Scientist: The target is an mRNA interferase from Bacillota, possibly one domain of it: MKEFIYRKGDVFLADLGIPHGSEQGGRRPVVIIQNDDGCVYSPTVTMVPMTTAIKKPFQKSHYILRYSDCIRYRSMVEAEQIQTIDKDRIIRRIGHLDPRDISGIEEAMRNHFGFDIPDCIEAP

The starting antibody Fv, with heavy (HC) and light (LC) chains each numbered sequentially, is: VH: QVQLRESGPGLVKPSQTLSLTCTVSGDSINKAWDDLNWIRQRPGRGLEWIGYIDHEGITTYNPSLRSRIAISLETAKNQLSLRLSSVSAADTAIYYCARAILIWFEDGAIETITFWGQGTLVTVSS VL: DIQMTQSPSSLSASVGDRVTITCRASHNIRYNLNWYQQKPGKAPKLLIYAAKNLQSGVPSRFSGSGSRTDFTLTISSLQPEDFAAYYCQQGRSNRYTFGQGTRLEIK

A model of the two together, with the target as the first chain:
Amino acid sequence: MKEFIYRKGDVFLADLGIPHGSEQGGRRPVVIIQNDDGCVYSPTVTMVPMTTAIKKPFQKSHYILRYSDCIRYRSMVEAEQIQTIDKDRIIRRIGHLDPRDISGIEEAMRNHFGFDIPDCIEAP
Amino acid sequence: QVQLRESGPGLVKPSQTLSLTCTVSGDSINKAWDDLNWIRQRPGRGLEWIGYIDHEGITTYNPSLRSRIAISLETAKNQLSLRLSSVSAADTAIYYCARAILIWFEDGAIETITFWGQGTLVTVSS
Amino acid sequence: DIQMTQSPSSLSASVGDRVTITCRASHNIRYNLNWYQQKPGKAPKLLIYAAKNLQSGVPSRFSGSGSRTDFTLTISSLQPEDFAAYYCQQGRSNRYTFGQGTRLEIK
């Protein structure tokens, strides 16, 4: 089993296995959305999968990623597809998202979950 | 256009270390979505994957050869290296460097070994 | 590791024939299978990726099918330039594995 360092906004290639129902599955890039402190000793990591199937792009829980050296194809994340997966599903590190993309994904998650942001927000 | 070219000695004595270099031209070797591979083909045999290295220098090796392999990048020279220690006649082969490309499609992604060097023959003989 | 078994090891066929080569994986690899062509004295060339997708520039007489453990490469009408070795390769695990190869000879 490979040992990776996981940081929020990191993009990894993962094997999510056979999907059940409408869950995203298969081999695909995923974005780590978990804070760095929680990753080191846990057997799991929390992420959102990336997709090139751009469906309902204006839905508030969806975020279209900016192109970069890291993002080669027009891609979207769907916050409702958030999963906690075992680290043995991680294949290799691809890169790290632009801070604006990380913020956009976080906003999509807030929209999906309906969280209020506290007045004093700690730095990540 | 991406081109890969293997270089190194064509003859290596048994028990020594085989040392090869792959020079990549037409593109940088530190691309985030790709990995650089060594693959060999022994006489009359099929293709055998040796290992790869990603843009961050993280290696993955064929378990049957793992104890003898070292793959490294020299990013400033746009070069990939292979060292295979303690060689024998069984290591006589054509050695290829190759770049795998991550292709996304509707159902997911797959790595494909898309760009291949011409290959270089290494003979292990007294 | 995931073992890949190709069949047949070699075969002879005539120009115009329909040729089928099979590849079996020891584990479920879903769609994670690539096919390569290697002509004598040349490096391998990608033909088909993800079991059934034709690589750019590859003639439409080549096609791929299958999933999970059983995969097939088909050449619908064999041409003289198709004389080559053919390899399947699994990409499910991070340690790539090739089949042993199939040599296609023209009668």
């Amino acid at each position: 089993m490979k040992e990776f360092i996981y940081r929020k906004g990191d993009v990894f290639l993962a094997d999510l296995g056979i999907p059940h129902g409408s869950e995203q599955g298969g081999r695909r890039p995923v974005v780590i959305i978990q804070n760095d402190d929680g990753c080191v000793y846990s057997p799991t990591v929390t992420m959102v999968p990336m997709t090139t199937a751009i469906k309902k792009p204006f839905q508030k829980s969806h975020y279209i990623l900016r192109y970069s050296d890291c993002i080669r194809y027009r891609s979207m994340v769907e916050a409702e597809q958030i999963q906690t997966i075992d680290k043995d599903r991680i294949i290799r590190r691809i890169g790290h998202l632009d801070p604006r993309d990380i913020s956009g994904i976080e906003e999509a998650m807030r929209n999906h979950f309906g969280f209020d942001i506290p007045d004093c927000i700690e730095a990540p | 256009q991406v081109q890969l070219r293997e270089s190194g000695p064509g003859l290596v004595k048994p028990s020594q270390t085989l040392s090869l270099t792959c020079t990549v031209s037409g593109d940088s070797i530190n691309k985030a979505w790709d990995d650089l591979n060594w693959i060999r083909q022994r006489p009359g045999r099929g293709l055998e994957w040796i290992g790869y290295i990603d843009h961050e220098g993280i290696t993955t090796y064929n378990p049957s050869l793992r104890s003898r392999i070292a793959i490294s990048l020299e990013t400033a020279k746009n070069q990939l290296s292979l060292r295979l220690s303690s060689v024998s006649a069984a290591d006589t082969a054509i050695y290829y460097c190759a770049r795998a490309i991550l292709i996304w499609f509707e159902d997911g992604a797959i790595e494909t070994i898309t760009f291949w060097g011409q290959g270089t023959l290494v003979t292990v003989s007294s | 590791d995931i073992q890949m078994t190709q069949s047949p090891s070699s075969l002879s066929a005539s120009v115009g024939d329909r040729v089928t080569i099979t590849c079996r994986a020891s584990h479920n690899i879903r769609y994670n299978l690539n096919w390569y062509q290697q002509k004598p004295g040349k490096a391998p060339k990608l033909l088909i990726y993800a079991a059934k997708n034709l690589q750019s520039g590859v003639p439409s007489r080549f096609s791929g099918s299958g999933s999970r453990t059983d995969f097939t490469l088909t050449i619908s009408s064999l041409q003289p330039e198709d004389f080559a070795a053919y390899y399947c390769q699994q990409g499910r695990s991070n340690r790539y594995t090739f089949g042993q190869g199939t040599r296609l000879e023209i009668k």

Every structure and outcome here is computed, and none is measured.

HC Glu56, in CDR-H2, rests against target Arg93 and forms a salt bridge with it. Does E56H leave the target bound more firmly?

Colleague: No, the prediction is less firmly, so the start remains the working design. The histidine cannot be placed reliably, which leaves the cause uncertain.

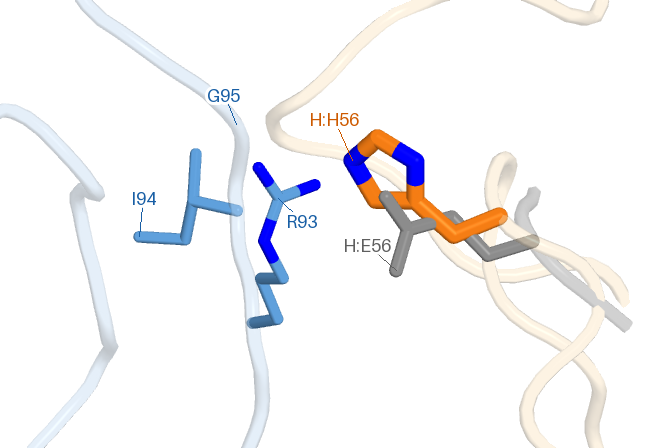
HC E56H is shown near target Arg93, Ile94 and Gly95, with the old side chain gray, the new one orange and the target residues blue. Only one of the repeated predictions is pictured each time, with dashes for its possible hydrogen bonds; the discussion ignores those that don't recur across predictions.

Scientist: HC Asp34, in CDR-H1, forms a salt bridge with target Arg72. Is the D34L design a better binder, worse or equivalent?

Colleague: Better, as predicted, and it becomes the working design. Leucine gives up the bridge and only grazes target Arg92, while HC Trp33 loses its backbone hydrogen bond to that arginine. These contacts don't explain the gain.

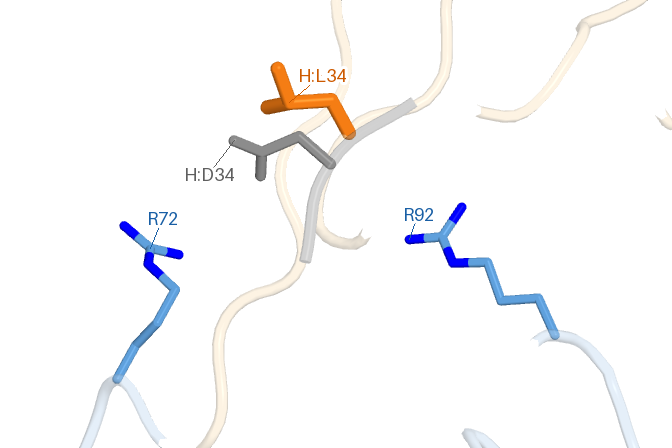
HC D34L is shown with target Arg72 and Arg92.

Scientist: In CDR-H3, HC Glu106 lies against target Ala53, and its backbone hydrogen-bonds to target Thr52. What does E106V do to the strength of the complex?

Colleague: It is predicted to weaken it, so glutamate stays. Valine merely skims target Arg28, Thr51, Thr52 and Ala53. Its branching may disfavor the loop shape needed for the backbone bond. Elsewhere, HC Trp33 gains a hydrogen bond to the backbone of target Asp69 and LC Arg30 meets target Ile18, apparently without compensating.

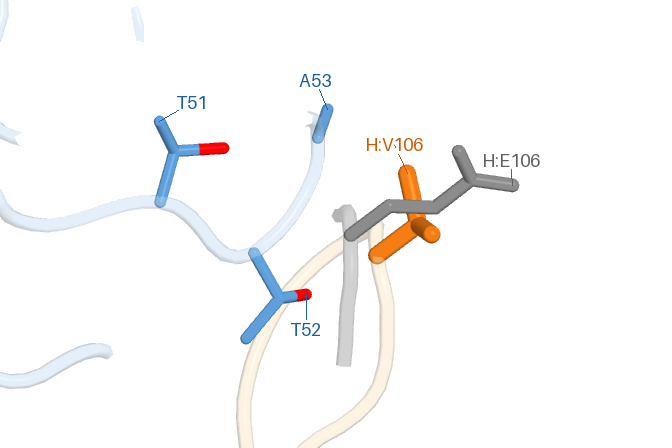
HC E106V is shown with target Thr51, Thr52 and Ala53.

Scientist: HC Leu34 grazes target Arg92, and HC Trp104, in CDR-H3, nestles among target Pro29, Met50, Ile71, Tyr73 and Ile94. Do L34W and W104T together give a firmer hold?

Colleague: No, the predicted hold is far weaker, and neither is kept. Both new residues have uncertain positions. Threonine is probably too small to cover that largely hydrophobic patch, but the added bulk at position 34 could also hurt, and this design cannot separate the two.

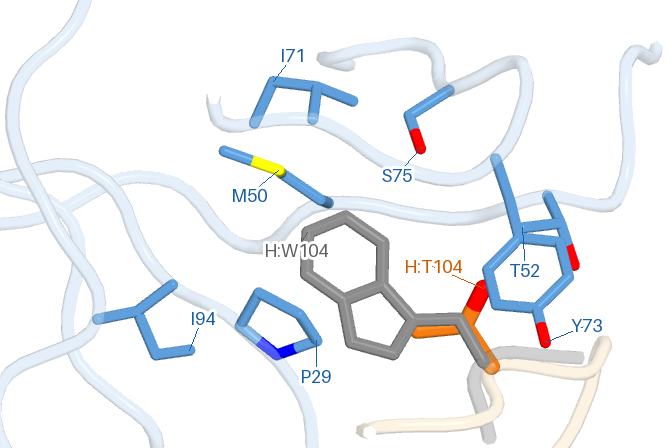
HC W104T is shown with target residues including Pro29, Met50, Ile71, Tyr73 and Ile94.

Scientist: HC Ala109, also in CDR-H3, shares a backbone-to-backbone hydrogen bond with target Arg27. How does A109R rate: better, worse or equivalent?

Colleague: It is a far worse predicted binder, so alanine stays. The backbone bond disappears, and the new positive charge sits near target Arg28, which likely repels it. The loop's contacts shift too. HC Asp107 gains a salt bridge to target Arg28 and a backbone bond to Thr51, and the HC Gly108 backbone bonds to target Thr52. But HC Leu102 leaves target Leu13, HC Glu106 leaves target Ala53, and HC Glu111 loses its bridge to target Arg92.

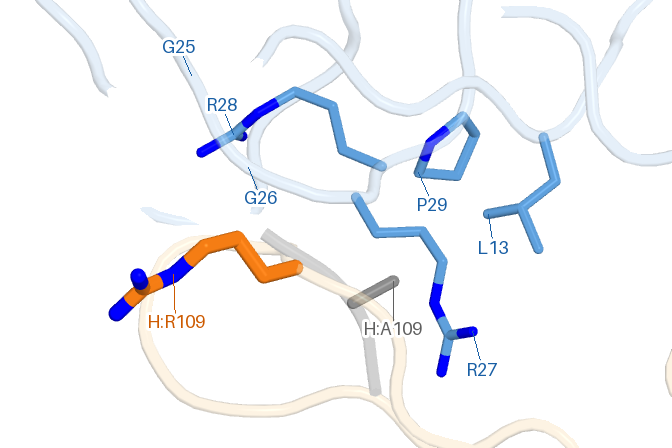
HC A109R is shown with target Leu13 and the stretch from Gly25 to Pro29.

Scientist: Its neighbor, HC Gly108, lightly brushes target Arg27 and Arg28. How does G108A affect the complex's strength?

Colleague: Nothing notable is predicted, and the working design keeps glycine. Alanine brushes only target Arg27. HC Trp33 picks up target Tyr73 and HC Asp107 bonds with target Arg28 and Thr51, while HC Glu106 loses target Ala53. There seems to be room for a methyl group, but little use for it.

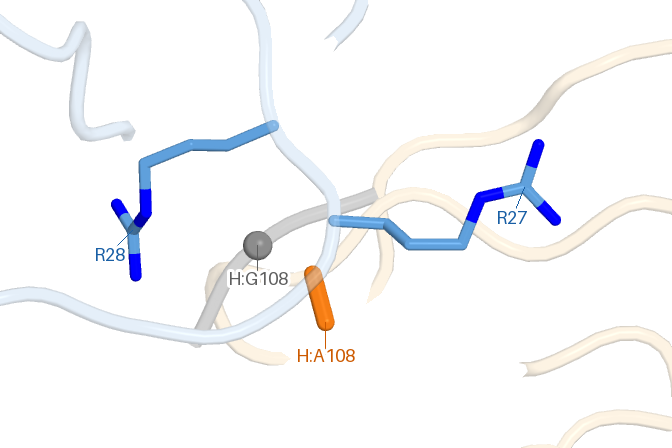
HC G108A is shown with target Arg27 and Arg28.

Scientist: Returning to HC Ala109 and its backbone bond with target Arg27, I'm curious whether A109S holds the target more firmly.

Colleague: No, less firmly in the prediction, so it is dropped. Serine keeps that bond and adds another to the backbone of target Arg27, and LC Arg30 gains contact with target Ile18. The contacts don't account for the loss, though stripping water from the hydroxyl may cost more than its bond returns.

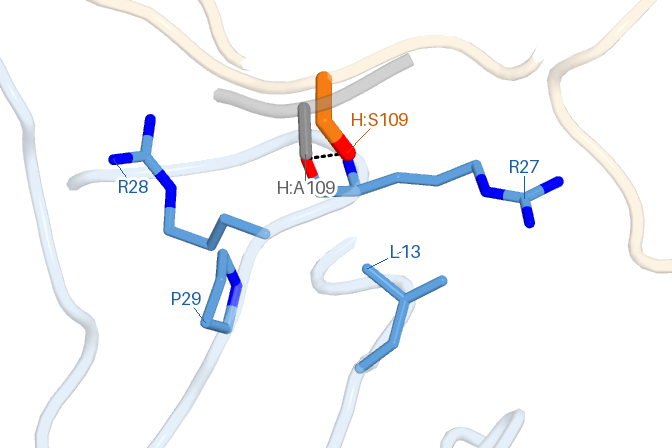
HC A109S is shown with target Leu13, Arg27, Arg28 and Pro29.

Scientist: HC Glu111, in CDR-H3, forms salt bridges with target Arg27 and Arg92. Is the replacement E111D better, worse or equivalent?

Colleague: Predicted binding is better, and it joins the working design. Aspartate keeps both bridges. HC Trp33 gains a bond to the backbone of target Asp69, and HC Glu106 loses target Ala53. The shorter acid may sacrifice less flexibility when held between the arginines.

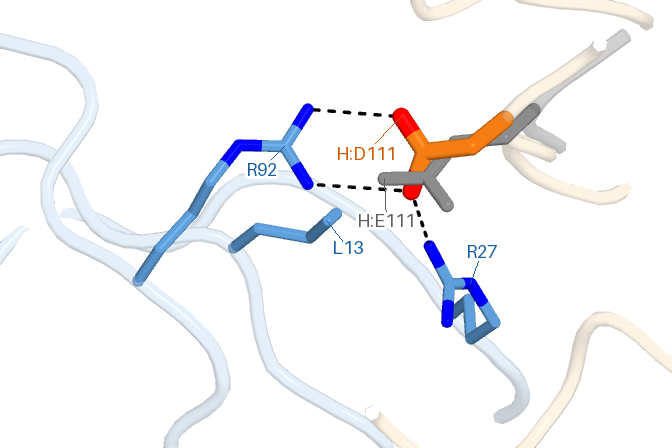
HC E111D is shown with target Leu13, Arg27 and Arg92.

Scientist: In CDR-H2, the backbone of HC Thr59 hydrogen-bonds to target Lys2. What does T59N do to binding?

Colleague: Nothing notable in the computed result, so threonine stays. Asparagine has only a glancing contact with that lysine, and HC Trp33 loses its bond to target Asp69. Neither bond appears decisive.

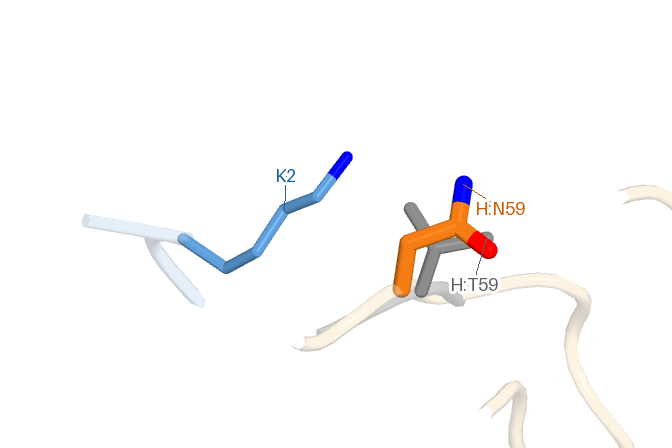
HC T59N is shown with target Lys2.

Scientist: HC Trp104 now sits against target Pro29, Met50, Thr52 and Tyr73. Does W104F tighten the hold?

Colleague: Yes, the modelled hold is firmer, and the replacement is carried forward. Phenylalanine keeps those partners and adds target Arg28 and Thr51. Target Tyr73 also gains packing from HC Trp33 and a hydrogen bond from the HC Leu102 backbone. Bonds from HC Trp33 to target Asp69 and from the HC Asp107 backbone to target Arg28 are lost. The smaller ring probably seats more snugly while still covering the patch.

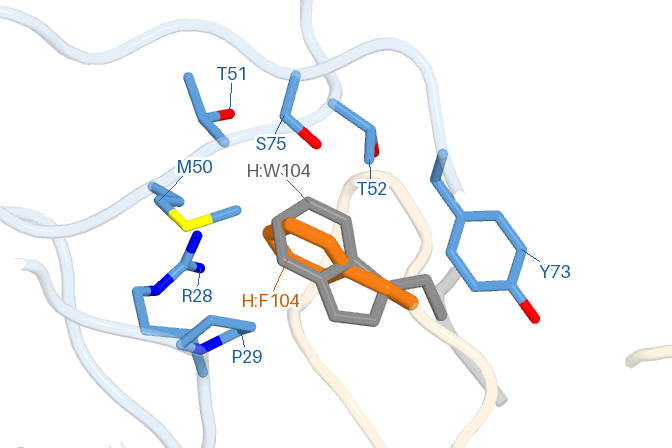
HC W104F is shown with target residues including Arg28, Pro29, Met50, Thr51, Thr52 and Tyr73.

Scientist: Beside it, HC Ile103 just reaches target Tyr73. Does I103L make a better, worse or equivalent binder?

Colleague: An equivalent one by prediction, so isoleucine remains. Leucine makes the same faint contact, which suggests the branching pattern matters little here.

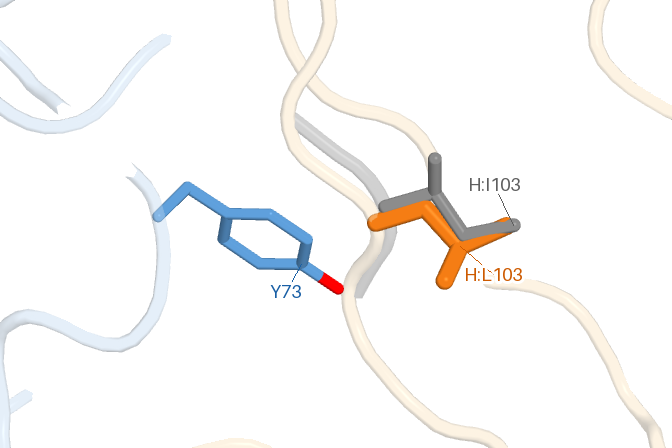
HC I103L is shown with target Tyr73.

Scientist: HC Glu56 still has its packing and salt bridge with target Arg93. What does E56G do to the strength of the complex?

Colleague: No notable change is expected, and glutamate is retained. Glycine makes no lasting target contact, so the bridge seems dispensable. The earlier loss with histidine therefore probably reflects something about that side chain, perhaps an awkward fit beside the arginine.

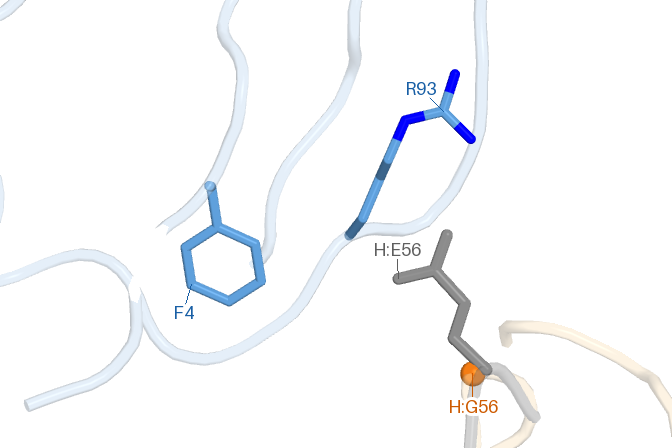
HC E56G is shown with target Phe4 and Arg93.

Scientist: In CDR-H1, HC Ala32 leans on target Ile94, while HC Leu34 now has no consistent target contact. Do A32G and L34D together leave the target more firmly bound?

Colleague: Yes, more firmly as modelled, and both enter the working design. HC Asp34 restores the bridge to target Arg72. Position 32 loses its packing, but the backbones of HC Gly32 and Trp33 now hydrogen-bond to target Arg92. Since leucine beats aspartate in the earlier design, the preference at 34 may depend on context, with glycine perhaps letting the loop settle differently. Neither replacement can be credited alone.

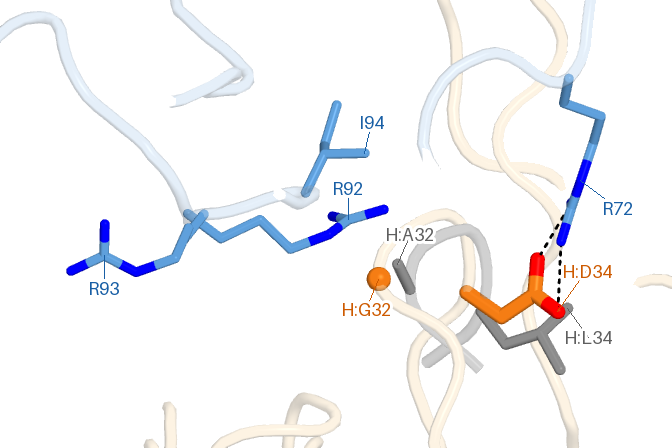
HC A32G and L34D are shown with target Arg72, Arg92, Arg93 and Ile94.

Scientist: HC Ile58, in CDR-H2, lies against target Lys2 and Phe4. How would you rate I58N?

Colleague: Equivalent in predicted binding, so isoleucine stays. Asparagine only skims target Phe4, suggesting that this hydrophobic contact contributes little.

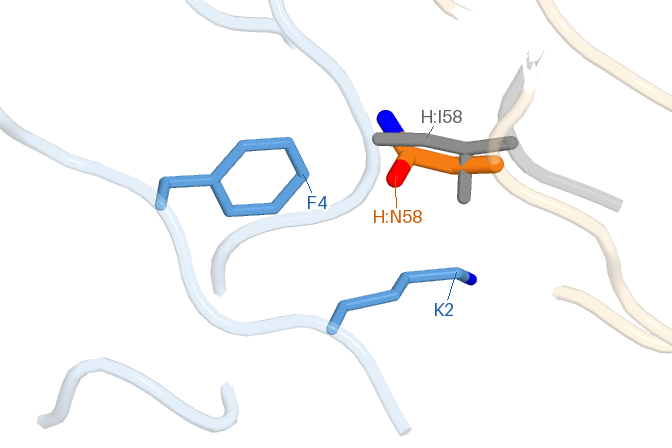
HC I58N is shown with target Lys2 and Phe4.

Scientist: In the same loop, HC Tyr52 makes slight contact with target Ile91. What does Y52T do to the complex?

Colleague: Its predicted strength hardly changes, and tyrosine is kept. Threonine has no persistent target contact, HC Trp33 loses its packing with target Cys70, and LC Gly91 loses its backbone bond to target Arg27. The contacts don't reveal why those losses are tolerated.

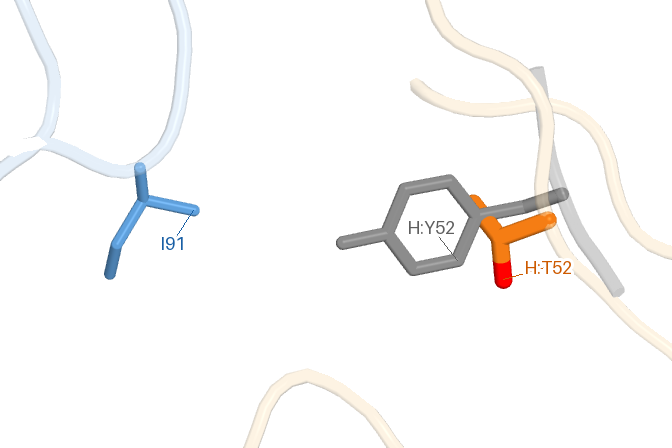
HC Y52T is shown with target Ile91.

Scientist: Which design is best overall?

Colleague: The one with HC A32G, W104F and E111D, and position 34 back at its original aspartate. It is predicted to bind far better than the start, with a confidently modelled interface: VH: QVQLRESGPGLVKPSQTLSLTCTVSGDSINKGWDDLNWIRQRPGRGLEWIGYIDHEGITTYNPSLRSRIAISLETAKNQLSLRLSSVSAADTAIYYCARAILIFFEDGAIDTITFWGQGTLVTVSS VL: DIQMTQSPSSLSASVGDRVTITCRASHNIRYNLNWYQQKPGKAPKLLIYAAKNLQSGVPSRFSGSGSRTDFTLTISSLQPEDFAAYYCQQGRSNRYTFGQGTRLEIK

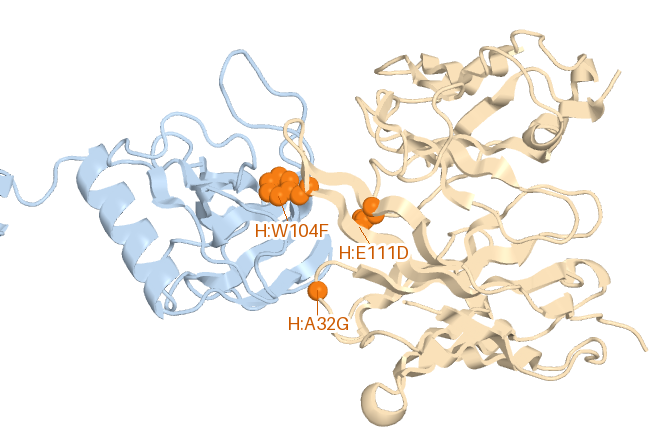
The whole final complex is shown with the target pale blue, the binder pale orange and the side chains that differ from the start as orange spheres.

Scientist: What does this target want from a binder?

Colleague: The predictions favor aromatic packing flanked by acids that meet the target's arginines. HC Trp33 covers target Pro29, Cys70, Arg72, Tyr73 and Ile94, while at HC 104 phenylalanine suits the patch around target Met50 better than tryptophan. At HC 111, aspartate is preferred to glutamate between target Arg27 and Arg92. HC Asp35 also pairs with target Arg92, and HC Asp34, favored in combination with Gly32, pairs with target Arg72. LC Arg92, never varied, offers the opposite charge to target Asp15.

Backbone hydrogen bonds run through the interface as well, and the predictions favor keeping HC Glu106 by target Thr52 and the small, nonpolar HC Ala109 by target Arg27. They argue against valine at HC 106, serine and especially arginine at HC 109, histidine at HC 56, and HC L34W combined with W104T. The replacements at HC 52, 58, 59, 103 and 108 make little predicted difference.